Engineer: What surface of the target does this binder cover?

Analyst: A largely hydrophobic one on a phosphate transport regulator from Bacteroidota. It includes the aromatic-rich N-terminal helix, a loop bearing phenylalanine and proline, and helical patches extending to the C-terminus. Every structure and binding outcome discussed here is computed, not measured.

Engineer: The target sequence is: MDFSGLLKYFVPKEKKFYAMFNQAAENTIEASSALVKLINSPELEDRRSIGLAIKAIEKKGDEFTNQIFDVLNRSFITPFDREDINELTSTIDDVVDLIYSLSTKIEIYRCTVFSSFMKDMVALISDGCQLIKVAVGGLDDFKSSTKVLKACKDINKLESRVDEFYHMAISSLFENEKDPIELIKQKEILLNIEKIANKMEDVSDVVKTILVKYA

The starting minibinder, 93 residues long, is: SEEEEIMYEKMRIRQLAIQIHGGVEAAVGFFNAQNYSDGDKREFDRLYRESLAVYDRFMRAYENPETSVDTLKRIAVEAFELKLQMRDIVLRN

Modelled complex:
Amino acid sequence: MDFSGLLKYFVPKEKKFYAMFNQAAENTIEASSALVKLINSPELEDRRSIGLAIKAIEKKGDEFTNQIFDVLNRSFITPFDREDINELTSTIDDVVDLIYSLSTKIEIYRCTVFSSFMKDMVALISDGCQLIKVAVGGLDDFKSSTKVLKACKDINKLESRVDEFYHMAISSLFENEKDPIELIKQKEILLNIEKIANKMEDVSDVVKTILVKYA
Amino acid sequence: SEEEEIMYEKMRIRQLAIQIHGGVEAAVGFFNAQNYSDGDKREFDRLYRESLAVYDRFMRAYENPETSVDTLKRIAVEAFELKLQMRDIVLRN
Repeated sequence: MDFSGLLKYFVPKEKKFYAMFNQAAENTIEASSALVKLINSPELEDRRSIGLAIKAIEKKGDEFTNQIFDVLNRSFITPFDREDINELTSTIDDVVDLIYSLSTKIEIYRCTVFSSFMKDMVALISDGCQLIKVAVGGLDDFKSSTKVLKACKDINKLESRVDEFYHMAISSLFENEKDPIELIKQKEILLNIEKIANKMEDVSDVVKTILVKYA
Repeated sequence: SEEEEIMYEKMRIRQLAIQIHGGVEAAVGFFNAQNYSDGDKREFDRLYRESLAVYDRFMRAYENPETSVDTLKRIAVEAFELKLQMRDIVLRN
């Protein structure tokens, strides 16, 4: 066998994985975009409609995850270490799962007022999912390594900004909210937004690990 | 530049060598999960040792900037052919 024969064997299998990773990353953009719309919608019926859309997006994310794991379990050929594929897939899925979890909490708690801190944090999360797409999309080409590393750095900066808004919002909440039930509800919403940002940073950490091992 | 294109081509071949080695380790996992004849066990073990030696030889060659793209390609093909032989033993179960 010559090297050309080796490439014909590997390239289609690699492309299949990268296509699936890109679908999973795009799904996070859809989920976070819907979350931005949800938190900025004043009407209950609009928020419920968007919540149903987020549920469908989360279900589609589960399908992408299962597809990746199914191909992984049946293949001797992977674009990088199986452990890293598992972690990348799982952390991307967790972003969508946490967005869905947040949307269900907003409905269960019957939240009707969303602070400017919450809206700013969710907007940053949407920016972060765009960066996840950039980072994941560049894994198939070593010439993209600088672009990937920059996207990961920007995700980390974005997480730090979400954390700053989180602390400011918690401080304001404990100072100004007189109803302890409303305080608990608002605190839980803020914590869940911050958890999404932490998970986006986990995605960036996995991407950096993959790049170092294989770039 | 031509130098940059050679660098990227070598990096791509290295990625393939790493992928091949990952497949060798996966084959070890599948082999250990099944029952095989003593002859198959000895043959698989010999191929595994040989594949580790080829992978080490690839990585040493890669670290030498004077190593040609064609030399790296030949070592990668050698590693791949060993991996295919290991896969063939795994599939005998």

Its first and third helices face the target. Each mutant is compared with the baseline, the best design so far. How does Q19M with A27L fare, both in binder helix 1?

Analyst: It scores far below the baseline. Binder Q19 lies against target F10, E14 and P79, hydrogen bonding to E14 and the P79 backbone, while binder A27 only grazes target F76. The mutant cannot be placed reliably. Methionine cannot replace those hydrogen bonds, but either mutation could be responsible.

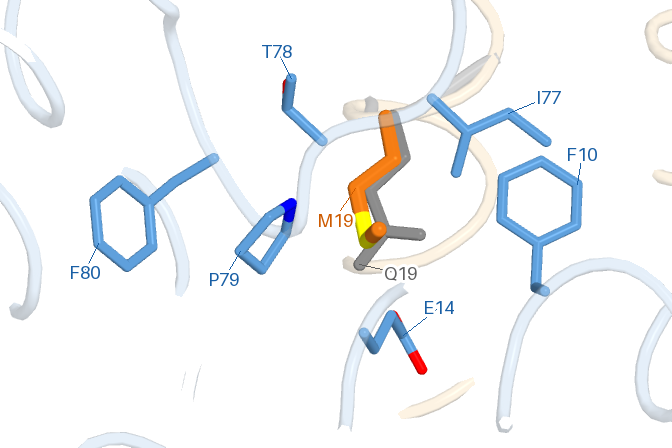
Q19M laid onto the earlier pose near target F10, E14 and P79, with the old side chain gray, the new one orange and target residues blue. Each close-up shows one of several predicted models, with close polar atoms joined by dashes; a bond that most other predictions lack is treated as absent in the text.

Engineer: What about Q19R alone?

Analyst: Predicted binding is greatly reduced, with no dependable docking. Arginine could in principle pair with target E14, so the result suggests that glutamine's size and neutral amide suit this site better.

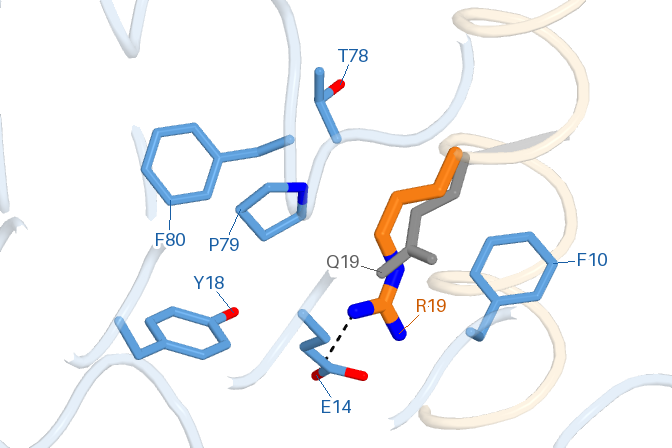
Q19R beside target F10, E14, Y18 and P79.

Engineer: And I18Y in helix 1 with V77I in helix 3?

Analyst: Predicted binding is essentially unchanged, so neither is kept. Binder position 18 still rests against target Y214, and binder position 77 against target D2 and F3. The larger side chains find no new partners.

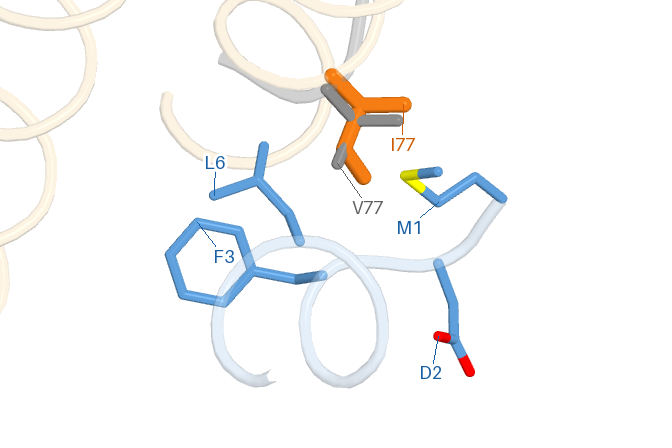
Binder V77I beside target M1, D2, F3 and L6.

Engineer: What does K73Q do in helix 3?

Analyst: It is predicted to be tolerated, and the baseline stays. Glutamine touches target F3 as lysine does, so that contact apparently needs no positive charge.

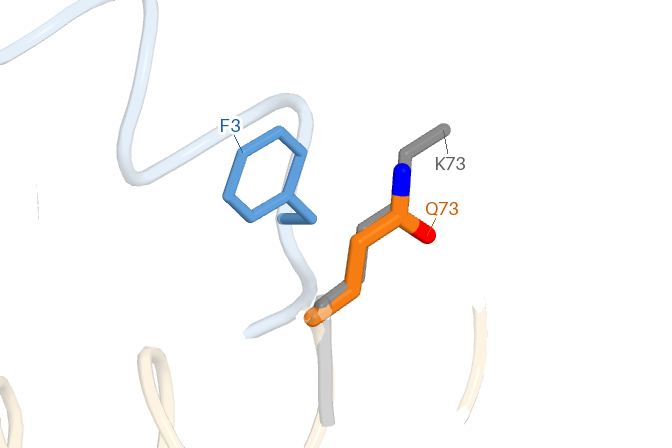
K73Q beside target F3.

Engineer: How about A27K with V77S?

Analyst: This mutant is far less likely to bind, by the model, and has no reliable placement. It puts a charge near target F76 and a small polar group where valine meets target D2 and F3. Either could disturb hydrophobic packing.

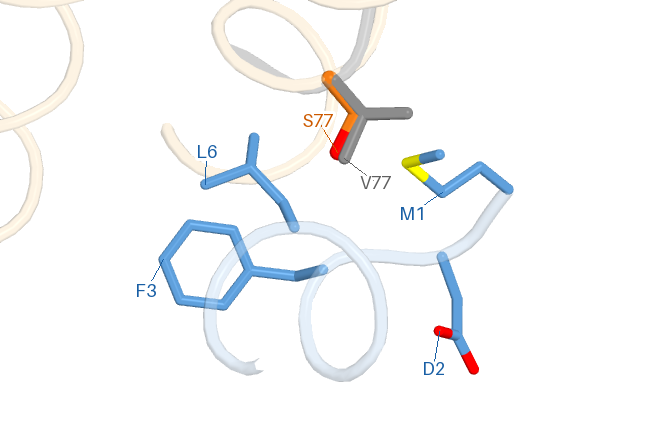
Binder V77S laid onto the earlier pose near target D2 and F3.

Engineer: And an aromatic ring, Q19Y?

Analyst: It scores far below the baseline. No convincing complex forms, perhaps because the ring cannot fit where glutamine links target E14 to the P79 backbone.

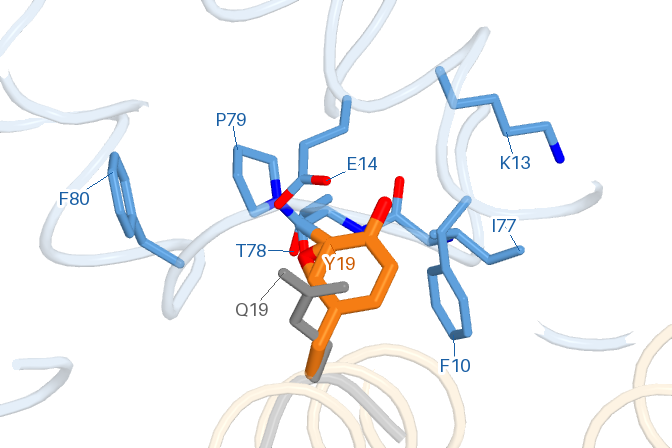
Q19Y among target F10, K13, E14 and P79.

Engineer: What happens with R12K in helix 1?

Analyst: It is predicted to be very damaging. Binder R12 forms a salt bridge with target E14, and with lysine the binder's placement becomes uncertain. The charge is conserved, so arginine's reach or its broad guanidinium group may matter.

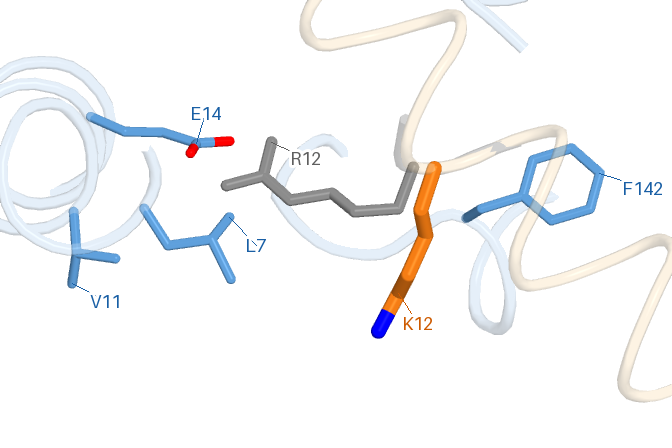
R12K near target L7, V11, E14 and F142.

Engineer: And V90M in helix 3?

Analyst: The mutant is predicted to bind much more weakly. Valine only brushes target F76, and methionine yields no trustworthy pose. So slight a contact does not explain the loss.

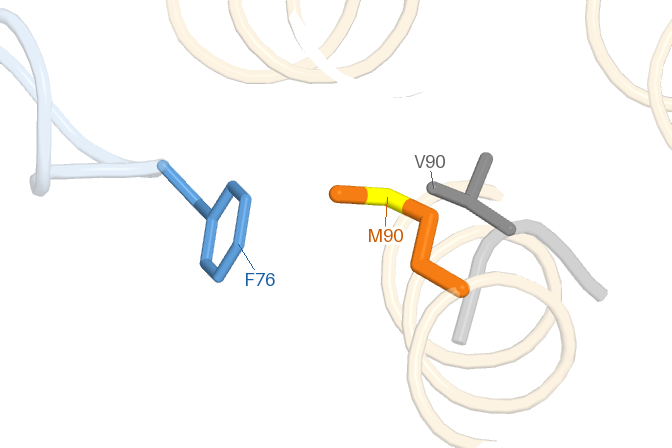
V90M beside target F76.

Engineer: What about K83Y, in the same helix?

Analyst: It scores far above the baseline and is carried forward. Lysine merely skims target Y9, F76 and I77, whereas tyrosine settles against F76 and I77. Binder V90 also gains contact with target F76, although binder Q15 loses its hydrogen bond to target Y18. A large, uncharged side chain probably suits this hydrophobic loop better than lysine, whose charge is costly to bury.

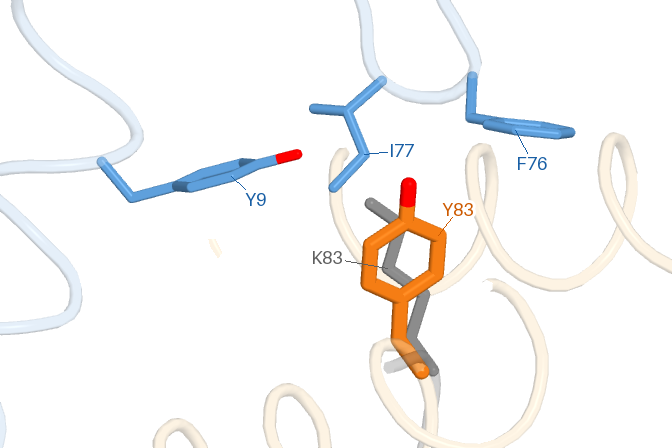
K83Y beside target Y9, F76 and I77.

Engineer: On that baseline, how does R12Y do?

Analyst: Predicted binding is reduced. The salt bridge to target E14 gives way to a contact with target L7, and binder L16 loses touch with target L6. The new packing apparently does not repay the loss of arginine.

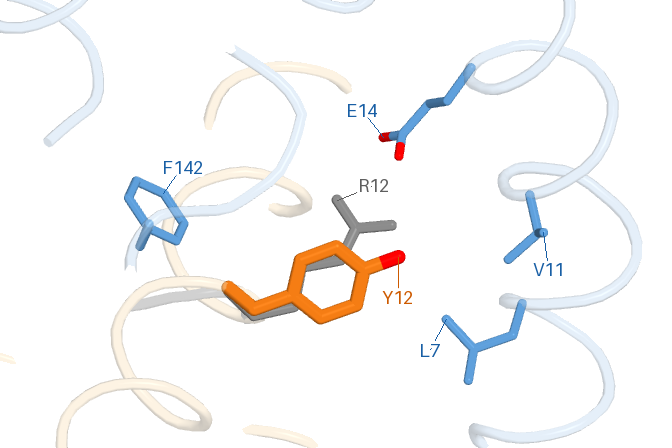
R12Y near target L7, V11, E14 and F142.

Engineer: And F30K in helix 1?

Analyst: It scores level with the baseline and is not kept. Lysine lies against target F76 as phenylalanine does, presumably through its hydrocarbon stem, so a ring seems optional here.

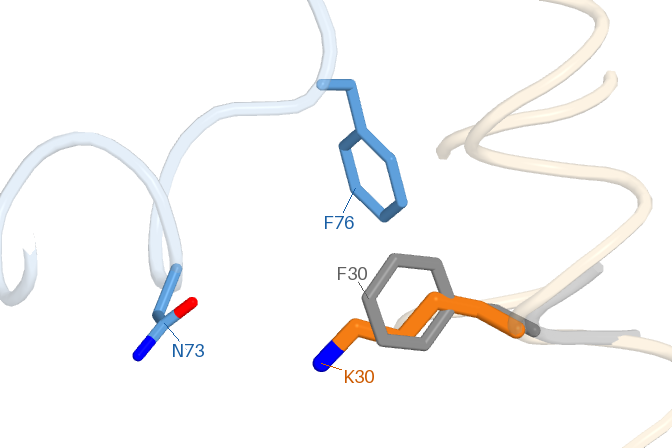
F30K beside target N73 and F76.

Engineer: What does I18D do?

Analyst: Predicted binding is about the same, and the baseline stands. Isoleucine touches target Y214, while aspartate has no lasting partner, which suggests that this contact contributes little.

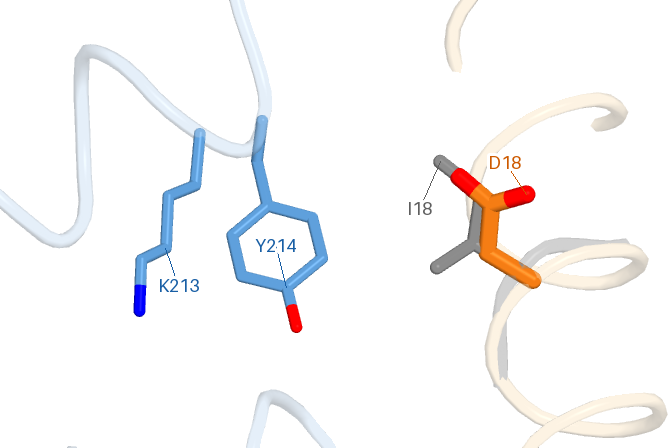
I18D near target K213 and Y214.

Engineer: How about I20V in helix 1 with F80D in helix 3?

Analyst: The pair is predicted to be very damaging. Binder position 20 keeps its contact with target F10. Binder F80, however, nestles among target M1, L6, Y9 and F10, and aspartate retains only L6. Binder E81 also loses its hydrogen bond to the target M1 backbone. A charge in this hydrophobic cluster is the likelier cause, though the mutations are not separated.

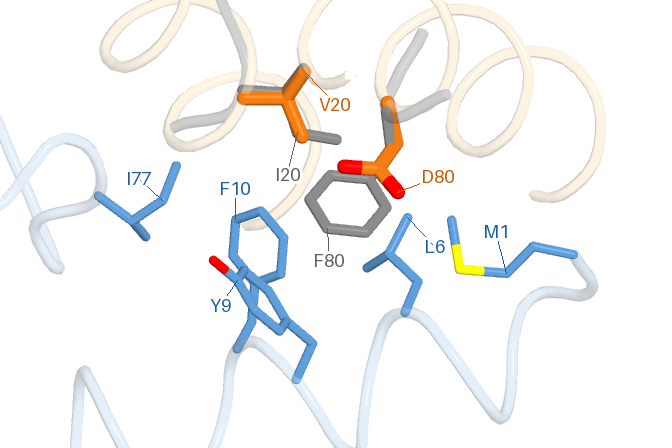
Binder F80D and I20V among target M1, L6, Y9 and F10.

Engineer: And M11Y with G23W, both in helix 1?

Analyst: By the model, this mutant is far less likely to bind. In the baseline, binder M11 touches target F142 and A215, and binder G23 just reaches target F76 and I77. The mutant has no settled pose, and either bulky ring might crowd the interface.

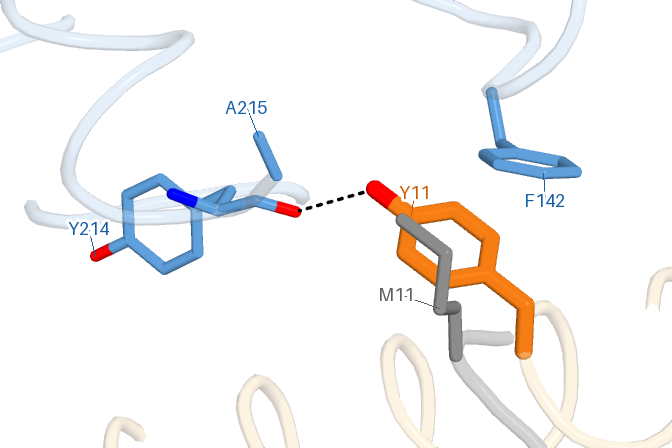
M11Y near target F142, Y214 and A215.

Engineer: What about L16F in helix 1, together with F30K?

Analyst: They are predicted to be tolerated, but are not adopted. Binder F16 keeps leucine's contacts with target F3, L6 and F10 and adds L7, while binder K30 still meets target F76. The wider contact brings no evident benefit.

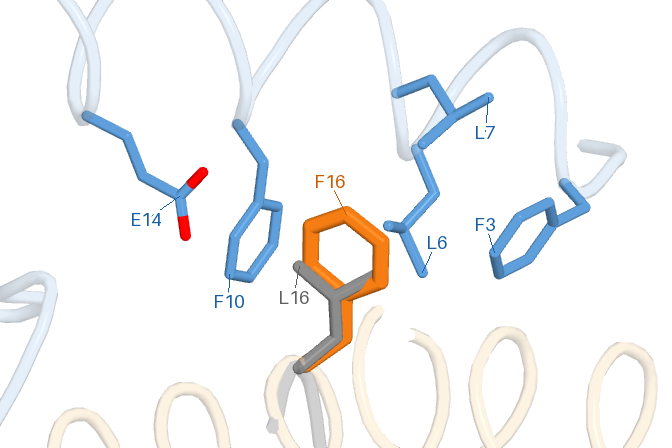
L16F among target F3, L6, L7 and F10.

Engineer: How does Q19R fare alongside A76L in helix 3?

Analyst: The mutant scores far below the baseline. Binder R19 forms a salt bridge with target E14, and its backbone partner shifts from target P79 to T78. Binder L76 reaches target F3 and L6 better than alanine does. But binder R12 loses its own bridge to E14, and binder M11 and L16 lose target A215 and L6, respectively. The arginines may compete for one glutamate, though A76L could share the blame.

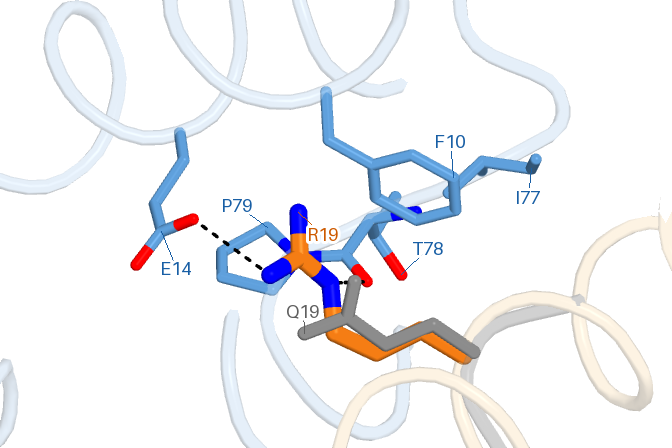
Q19R beside target F10, E14, T78 and P79.

Engineer: And F30Y with Y83M?

Analyst: Predicted binding is roughly unchanged, so the baseline holds. Binder Y30 stays against target F76 and adds a hydrogen bond to the target N73 backbone. Binder M83 keeps target I77 but loses F76. A gain may offset a loss, or both may be neutral.

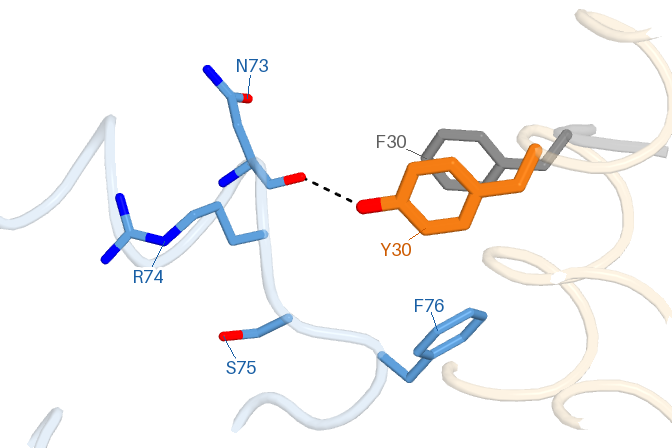
F30Y beside target N73, S75 and F76.

Engineer: What about A26F in helix 1 with Y62F in helix 2?

Analyst: This mutant is predicted to bind more tightly, and both mutations are kept. Binder A26 touches only target F76, whereas phenylalanine spans target S75, F76 and R82. Binder Y83 now also leans on target Y9 and hydrogen bonds to it. Binder position 62 has no persistent target contact before or after, so A26F is the more plausible contributor, although no mutant isolates it.

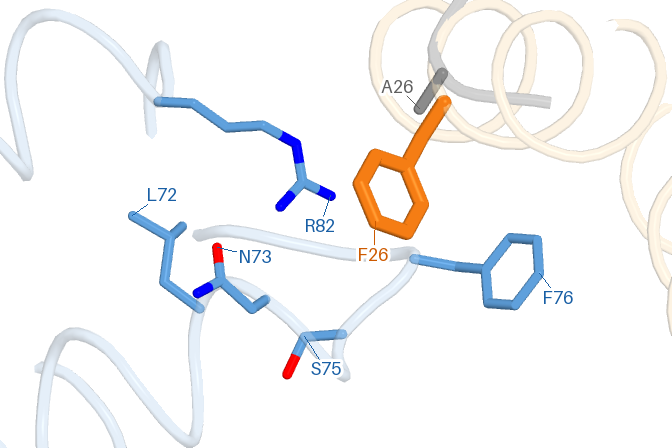
A26F beside target S75, F76 and R82.

Engineer: Which design is best overall?

Analyst: The one carrying A26F, Y62F and K83Y, which scores far above the start and has a confidently predicted interface. Its sequence is: SEEEEIMYEKMRIRQLAIQIHGGVEFAVGFFNAQNYSDGDKREFDRLYRESLAVYDRFMRAFENPETSVDTLKRIAVEAFELYLQMRDIVLRN

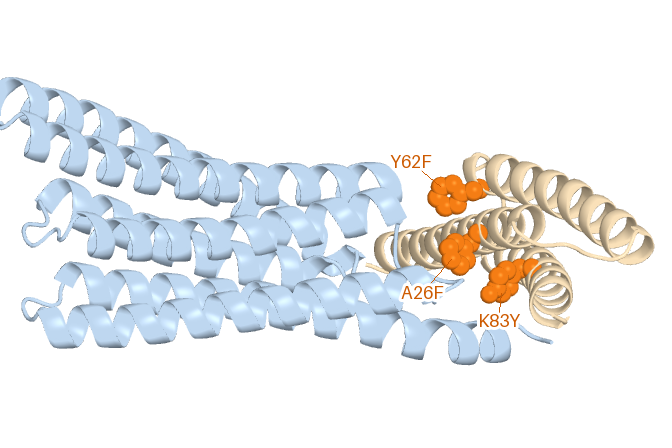
The final complex, with the target pale blue, the binder pale orange and the side chains of A26F, Y62F and K83Y as orange spheres.

Engineer: So what does this target want from a binder?

Analyst: The predictions favor a precise polar core flanked by hydrophobic packing. Binder R12 and Q19 engage target E14, and every mutant replacing either scores lower. Binder F80 and a leucine or phenylalanine at 16 cover the target's N-terminal helix. Around target F76 and I77, the predictions favor a large uncharged residue such as tyrosine at binder position 83, and probably phenylalanine at 26.

Binder positions 18, 30 and 73 accept varied side chains. The predictions argue against methionine at binder position 90 and, less certainly because those mutations come in pairs, against charge at 80, serine at 77 and added bulk at 11, 23 or 27.